Biochemist: The target is an ankyrin repeat protein from Endopterygota: MEEKKNSSVGLQIEAPSPTPDRMNFDIDLGNLPKPLTIEEKKYLLAVERGDVANVRRMLQKALRTKSVNINCVDSLGRGALTLAIDGENLEMVELLVIMGVETKDALLEAINQEFVEAVELLLEHEELIHKDGELYSWQKVDINTAQYSREITPLILAAHKNNYEIIKLLLDRGATLPQPHLSIQII

The starting binder is a nanobody: QVQLVESGGGLVQAGGSLRLSCTASGRTSSIALMAWFRQAPGKERDRVSAISTRSGLTWYHDSVKGRFTISRDNAKNTVYLQMNSLKPEDTAVYYCAARLSPFDWDEDEYKYWGQGTQVTVSS

This is the structural model for those sequences.
């Protein structure tokens, strides 16, 4: 009588019942951590430390071998471009943009830091890659669109910072300042 | 107030190379972007590549990425288009164009154009 523990064999446990994919999908997607690899940690640290030569080498290797996700983010959701803007390192910002790192909210981050040279570089980059018929990111706030609700525009943020140089850069590119009483969303 | 002059076009065999040049003169300090466009017979004009005059950032149309390289020489107010691995479908008139800064949103994006240079790629 040795083991009748658990006859796992005739376990008719499962009819292959239709497990809802959505439950598995939600568990797998929504809340699991996304750990950085060792090389991605080194990459973000080199960016944070301003080691432009090392970051250039790492990016060139990553594009060739695809061994590092150049758009990886730290535990606060900050990617390489955010770290470079926070460090006010223009050479690093330029390198990351040239090498094709996603810009996402970098323009707003540069305005928030009042990093004028990075603001101008990011505006030029968007102008360079812009496709005819699409609005620029600084032109998307229209009172007739749903985008107006919670989103801060570059011009609104520059006005909140009272930064004339950045305001002028944006106005020279056709940004408009919404009427204050029409803007319900203040940060 | 800006004049653009292209050179370097010609006839080349498929797989060959050409280098186009575009020299700007006049009030060049107002130029923000320089670009190469091309137009084949019966087709619309398409942007091939562009470069920012301040930052040096570049852009390439997917059809030429990896084969064409845009560059500039600030001292000469000249941009170049190095065209490698040329194909018959690259046959077109190539135009240099310039975008000024500041620009008015409701103007044409590229205000100044060269006269064009013919590139012909034979099989």
């Amino acid at each position: 009588m040795e083991e009748k523990k658990n006859s796992s064999v005739g376990l008719q446990i499962e009819a292959p019942s239709p497990t809802p994919d959505r439950m598995n999908f939600d568990i797998d997607l929504g809340n699991l951590p996304k750990p950085l690899t060792i090389e991605e940690k080194k990459y973000l640290l080199a960016v944070e430390r301003g080691d432009v030569a090392n970051v250039r080498r790492m990016l060139q290797k990553a594009l060739r071998t695809k061994s590092v996700n150049i758009n990886c983010v730290d535990s606060l959701g900050r990617g390489a471009l955010t770290l470079a803007i926070d460090g006010e390192n223009l050479e690093m910002v330029e390198l990351l943009v040239i090498m094709g790192v996603e810009t996402k909210d970098a323009l707003l981050e540069a305005i928030n830091q009042e990093f004028v040279e990075a603001v101008e570089l990011l505006l030029e980059h968007e102008e360079l890659i812009h496709k005819d018929g699409e609005l620029y990111s600084w032109q998307k706030v229209d009172i007739n669109t749903a985008q107006y609700s919670r989103e801060i525009t570059p011009l609104i943020l520059a006005a909140h910072k009272n930064n004339y140089e950045i305001i002028k850069l944006l106005l020279d590119r056709g940004a408009t300042l919404p009427q204050p009483h029409l803007s319900i969303q203040i940060i | 107030q800006v004049q653009l002059v292209e050179s370097g076009g010609g006839l080349v065999q498929a797989g060959g190379s050409l280098r186009l040049s575009c020299t700007a003169s006049g009030r060049t300090s107002s130029i923000a972007l320089m670009a190469w466009f091309r137009q084949a017979p019966g087709k619309e004009r398409d942007r091939v590549s562009a470069i920012s005059t301040r930052s040096g950032l570049t852009w390439y149309h997917d059809s030429v990425k990896g084969r064409f390289t845009i560059s500039r020489d600030n001292a000469k107010n000249t941009v170049y288009l190095q065209m490698n691995s040329l194909k018959p479908e690259d046959t077109a008139v190539y135009y240099c164009a310039a975008r000024l800064s500041p620009f008015d949103w409701d103007e044409d994006e590229y205000k100044y154009w060269g006269q064009g240079t013919q590139v012909t790629v034979s099989s």

Structural biologist: All structures and binding effects here are computed, not measured.

Biochemist: Numbering sequentially along each chain, the first trial gives the binder isoleucine in place of Leu33, which touches target Leu128, and serine in place of Arg54, which salt-bridges target Glu120. What would you expect?

Structural biologist: Weaker binding, likely, with no reliable pose. Losing the salt bridge is a plausible cause, though either change could contribute.

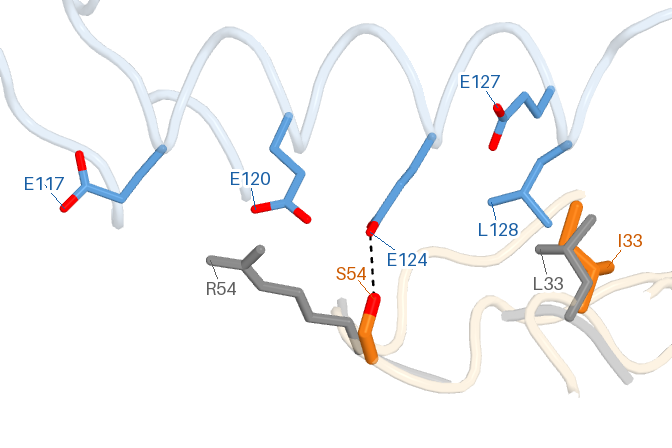
Ile33 and Ser54 near target Leu128 and Glu120, with old side chains gray, new ones orange and target residues blue. Here and below, any dashes link polar atoms that lie close in one sampled model; the text goes by what most predictions agree on, which may be fewer bonds.

Biochemist: Binder Leu57 contacts target Val97, Ile98, Leu121, His125 and Leu128, while binder Phe103 grazes target Asp172. Do glutamate at 57 and leucine at 103 make a better binder?

Structural biologist: No, predicted far worse, and its placement is uncertain. That largely hydrophobic patch probably resists burying a charge.

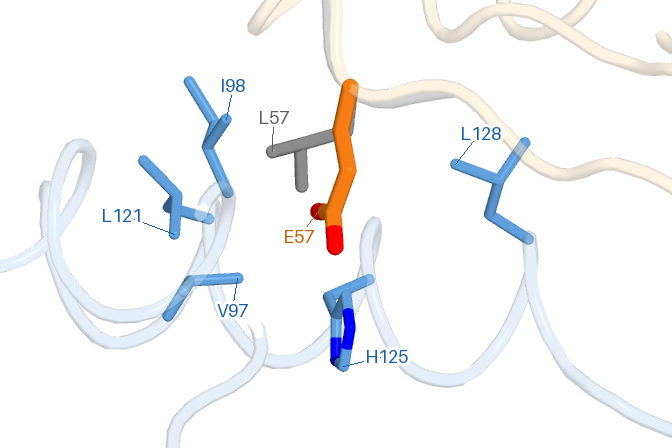
Glu57 overlaid near target Ile98, Leu121 and His125.

Biochemist: Does asparagine in place of Pro102, which rests on target Asp172, strengthen or weaken binding?

Structural biologist: It is predicted to weaken it. No dependable pose emerges, but proline's rigid ring may help shape the binder's CDR3 loop.

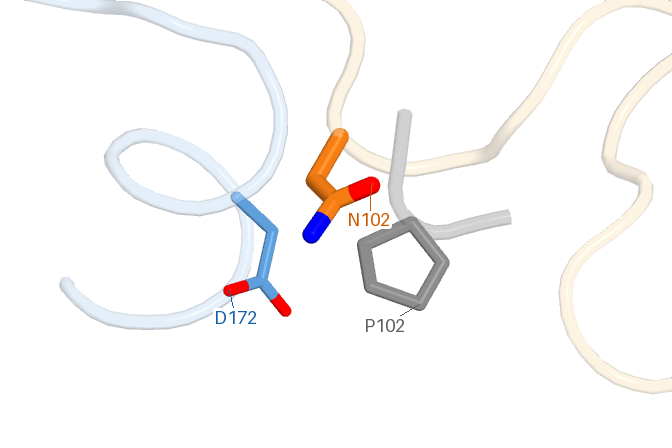
Asn102 with target Asp172.

Biochemist: Binder Ser55 hydrogen-bonds to target Glu124, and binder Glu109 to target Tyr136, near the like-charged Asp132. Where would tyrosine at 55 and aspartate at 109 move binding?

Structural biologist: Upward, by prediction, so this becomes the parent for further changes. Tyr55 lies against target Glu120, Leu121 and Glu124, hydrogen-bonding to both glutamates and the backbone of Glu117. Asp109 loses its hydrogen bond, and binder Arg99 its salt bridge to target Glu127, so the tyrosine's broad contact seems the likelier source of the gain.

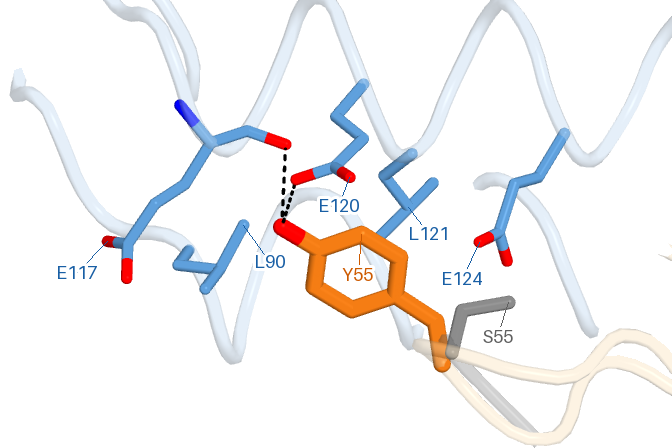
Tyr55 with target Glu117, Glu120, Leu121 and Glu124.

Biochemist: Binder Trp105 now touches target Tyr136, Trp138, Gln139, Arg173 and Gly174. In which direction does lysine in its place push binding?

Structural biologist: Upward in the model, and Lys105 joins the parent. It makes no lasting contact with the target, so the contacts don't explain the gain.

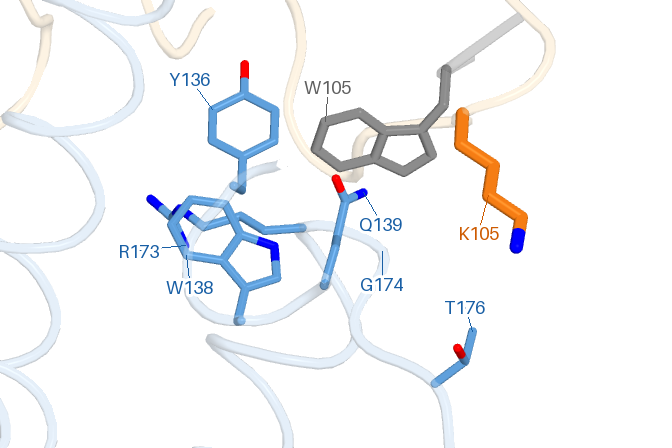
Lys105 with target Tyr136, Trp138 and Arg173.

Biochemist: With aspartate in place of Ser52, which hydrogen-bonds to target Glu124, is the binder a weaker or stronger partner?

Structural biologist: Far weaker, the prediction suggests, with no clear pose. A carboxylate facing Glu124 probably turns a hydrogen bond into repulsion.

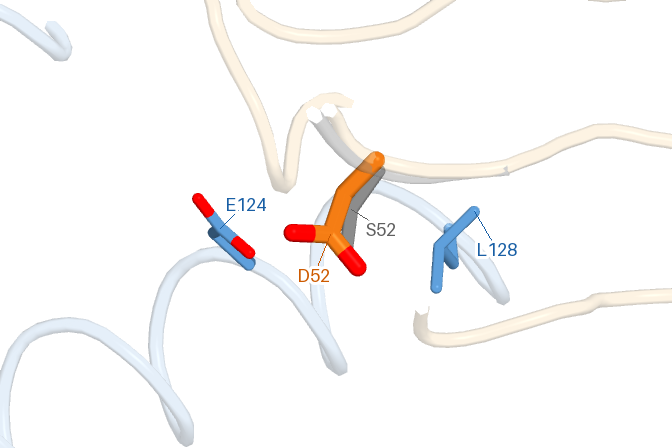
Asp52 overlaid near target Glu124 and Leu128.

Biochemist: What would you expect from asparagine in place of both that Ser52 and Leu57, which now contacts target Ile98, Leu121, Glu124 and His125?

Structural biologist: Expect much weaker binding. The pose is unresolved, but a polar amide at 57 seems poorly suited to the hydrophobic patch.

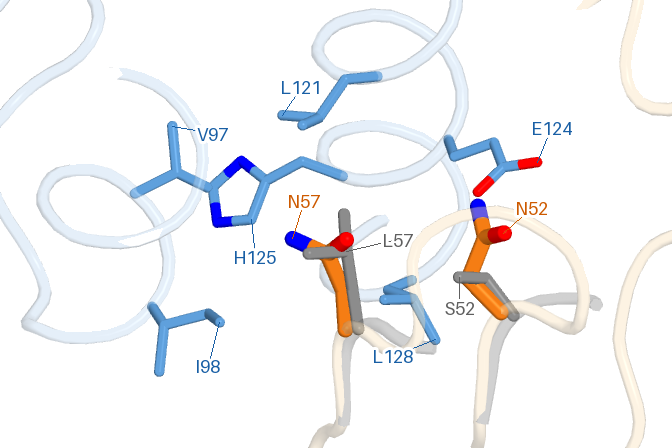
Asn52 and Asn57 overlaid near target Leu121, Glu124 and His125.

Biochemist: Binder Arg54 pairs with target Glu120, and binder Tyr55 covers the same helix. Is a variant with glycine at 54 and serine at 55 better?

Structural biologist: No, predicted far worse, without a trustworthy pose. Removing both the salt bridge and the ring presumably costs the CDR2 loop much of its grip.

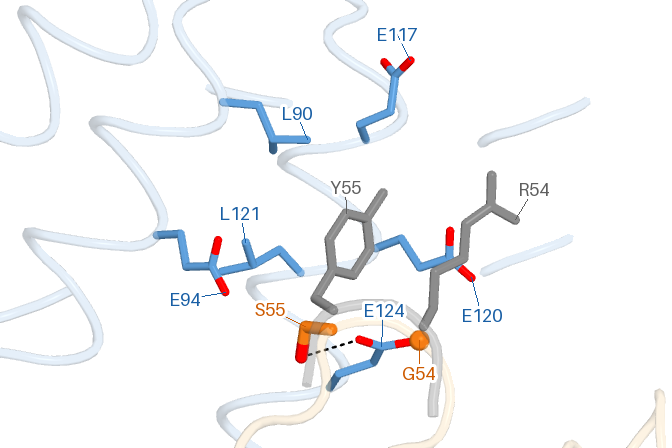
Gly54 and Ser55 with target Glu117, Glu120 and Glu124.

Biochemist: Binder Leu33 touches target Glu127 and Leu128, and binder Leu57 sits on the hydrophobic patch. Does isoleucine at both strengthen or weaken binding?

Structural biologist: The pair is predicted to weaken it. Ile33 keeps only target Leu128, while Ile57 trades target Ile98 and Glu124 for Val97 and Leu128. Shape apparently matters as well as hydrophobicity.

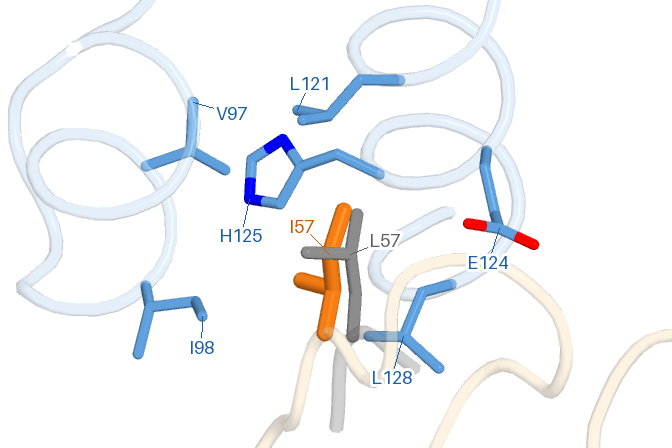
Ile57 with target Val97, Leu121, His125 and Leu128.

Biochemist: Where would binding move with methionine in place of Ile51, which brushes target Leu128, and threonine in place of Ser52, the partner of target Glu124?

Structural biologist: Predicted binding stays about level, and the parent stands. Met51 remains peripheral, while Thr52 keeps the hydrogen bond and also touches target Leu128. Retaining a hydroxyl may be enough.

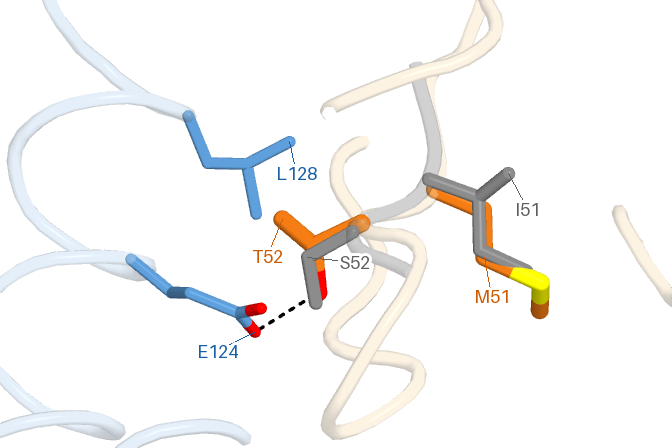
Met51 and Thr52 with target Glu124 and Leu128.

Biochemist: Which way does leucine in place of Trp59, which covers target Leu128 and Ile129, push binding?

Structural biologist: Downward, as modelled. Leu59 reaches only Leu128, and a new contact between binder Phe103 and target Tyr136 apparently cannot make up for the large ring.

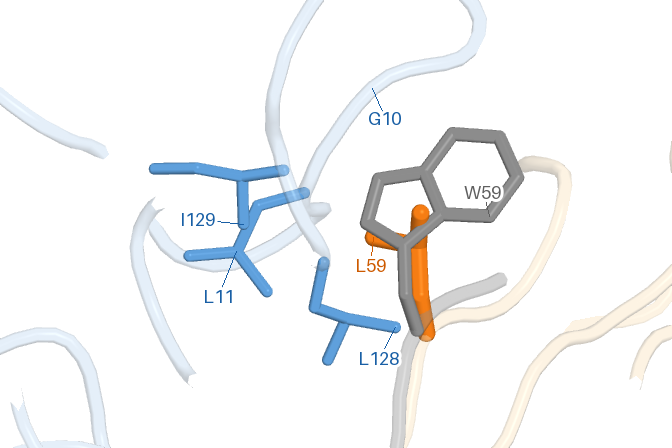
Leu59 with target Leu128 and Ile129.

Biochemist: Does glycine in place of Arg99, which hydrogen-bonds to target Tyr136, give a weaker or stronger partner?

Structural biologist: A far weaker one in the prediction, with no settled pose. Besides removing that bond, glycine may loosen CDR3.

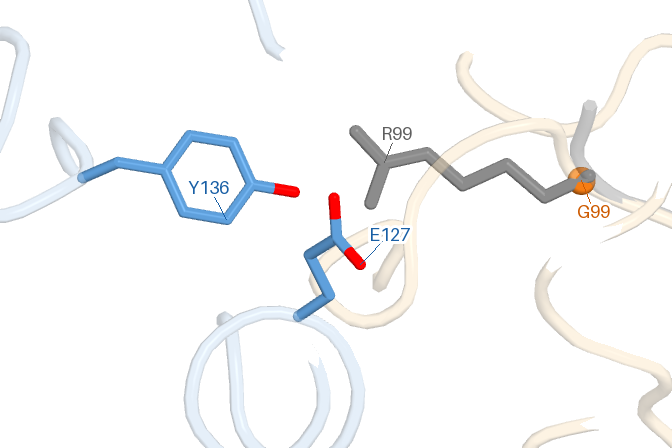
Gly99 overlaid near target Glu127 and Tyr136.

Biochemist: What would you expect from alanine in place of that Arg99, plus serine in place of Tyr55, which lies on target Glu120, Leu121 and Glu124?

Structural biologist: Expect far weaker binding. The placement is doubtful, but neither small side chain seems likely to reach all its predecessor's partners.

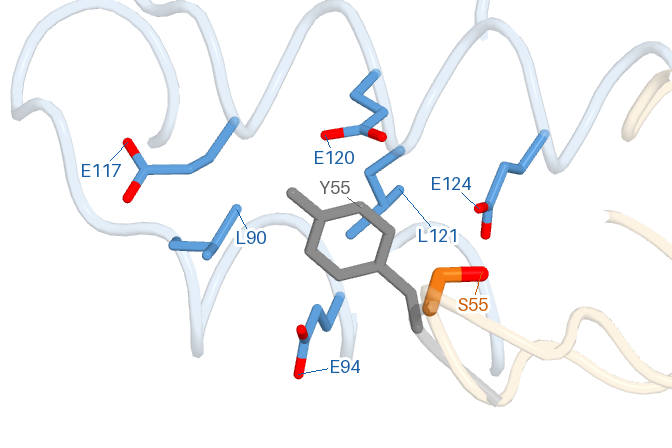
Ser55 overlaid near target Glu120, Leu121 and Glu124.

Biochemist: Is the binder better with tyrosine in place of Arg54, paired with target Glu120, and methionine in place of Leu57 on the hydrophobic patch?

Structural biologist: No, predicted much worse, and no pose is convincing. Tyrosine cannot form the salt bridge, and flexible methionine may fit less snugly.

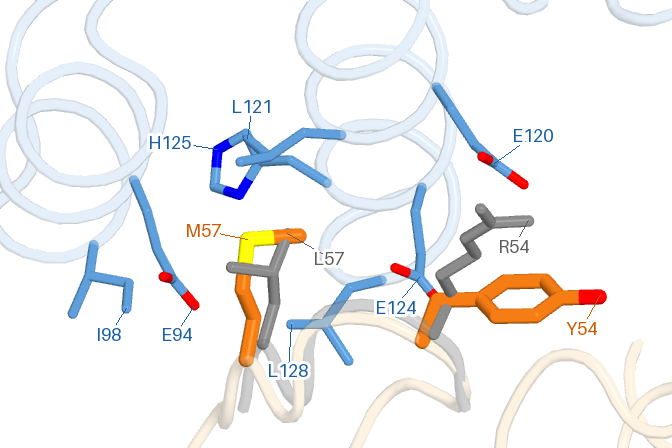
Tyr54 and Met57 with target Ile98, Glu120 and Leu121.

Biochemist: Take arginine in place of Leu33, beside target Glu127 and Leu128, and phenylalanine in place of Leu57 on that patch. Do they strengthen or weaken binding?

Structural biologist: They are predicted to weaken it greatly. Arg33 gains a salt bridge to target Glu127 and Phe57 still meets the patch, but binder Ser52 loses target Glu124, and binder Arg54 no longer packs against target Glu120. The added bulk may displace CDR2.

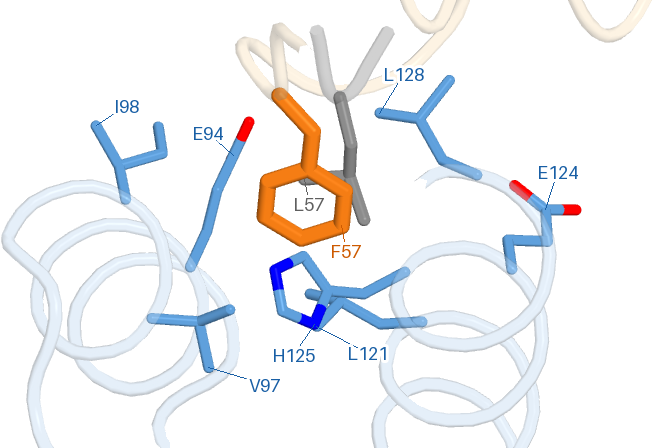
Phe57 with target Val97, Ile98, Leu121 and His125.

Biochemist: Where would binding move with alanine in place of both Arg99, bonded to target Tyr136, and Pro102, against target Asp172?

Structural biologist: Sharply downward, by computation. The binder shifts: Ala99 has no stable contact, Ala102 meets target Glu124, and binder Ser52 and Tyr55 lose their hydrogen bonds to that glutamate. This suggests that CDR3 helps position CDR2.

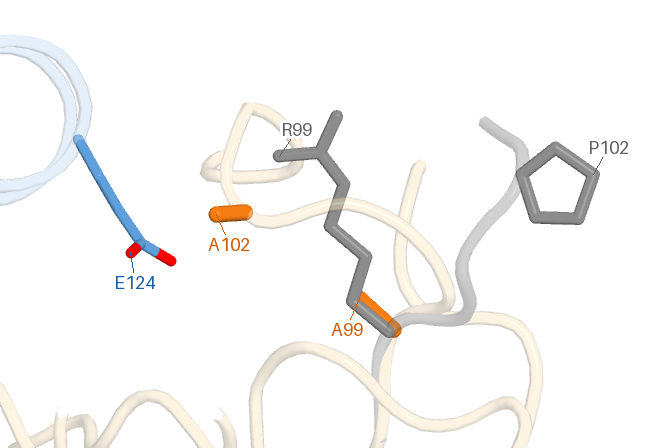
Ala99 and Ala102 with target Glu124.

Biochemist: Which way is binding pushed by isoleucine in place of Leu57, on the hydrophobic patch, and leucine in place of Pro102, by target Asp172?

Structural biologist: Far downward in the model, leaving the pose uncertain. Altered branching at 57 and a looser CDR3 could both contribute.

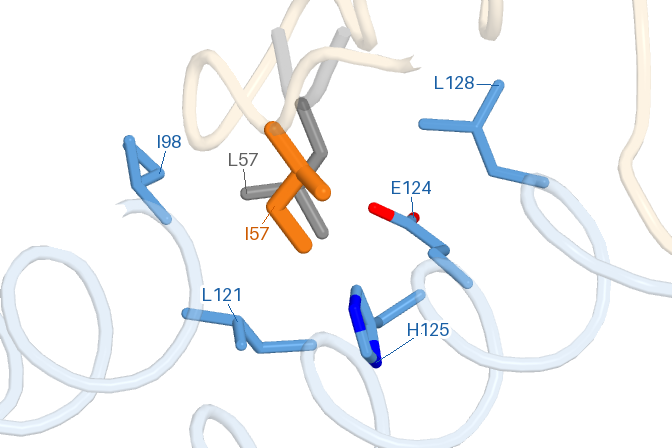
Ile57 with target Ile98, Leu121 and His125.

Biochemist: With asparagine in place of Ser52, bonded to target Glu124, and serine in place of Phe103, which skims target Asp172, is the binder weaker or stronger?

Structural biologist: Stronger, the prediction suggests, and both changes are kept. Asn52 retains the hydrogen bond, Ser103 only grazes target Asp172 and Arg173, and binder Arg54 adds a salt bridge to target Glu124. That bridge may explain the gain, though neither change is isolated. It also points to Asn57 as the likelier problem in the double-asparagine trial.

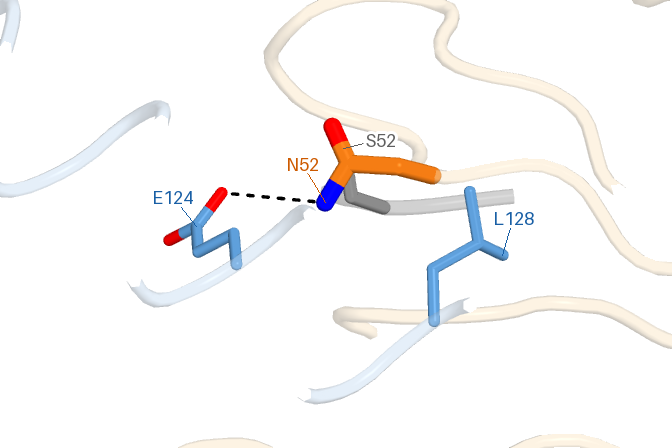
Asn52 with target Glu124 and Leu128.

Biochemist: Which design is best overall?

Structural biologist: This one, with Asn52, Tyr55, Ser103, Lys105 and Asp109. Its interface is confidently modelled, and it is predicted to bind far better than the start: QVQLVESGGGLVQAGGSLRLSCTASGRTSSIALMAWFRQAPGKERDRVSAINTRYGLTWYHDSVKGRFTISRDNAKNTVYLQMNSLKPEDTAVYYCAARLSPSDKDEDDYKYWGQGTQVTVSS

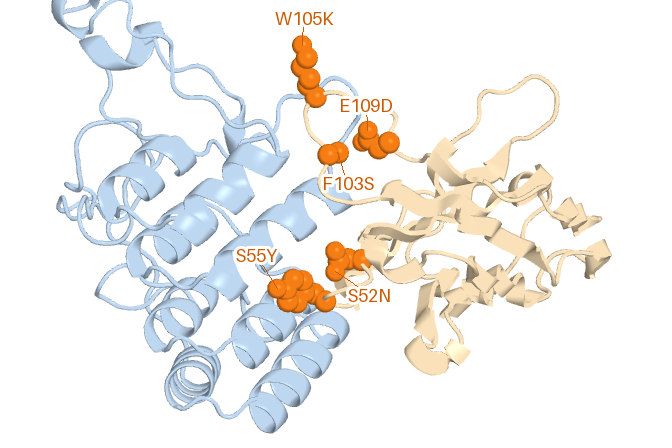
The final complex, with the target pale blue, the binder pale orange and changed side chains as orange spheres.

Biochemist: So what does this target want from a binder?

Structural biologist: The predictions favor a CDR2 matched to a helical surface that is part acidic, part hydrophobic. Facing target Glu120 and Glu124, that means a compact, neutral hydrogen-bond donor at binder position 52, arginine at 54 and tyrosine at 55. Binder Leu57 suits target Ile98 and Leu121, while binder Leu33 and Trp59 cover target Leu128. In CDR3, they favor keeping Arg99 and Pro102, whereas 103 and 105 need no aromatic ring. They disfavor an acid at 52, shrinking 59 to leucine, and probably any polar or reshaped side chain at 57, although that position is only ever changed alongside another.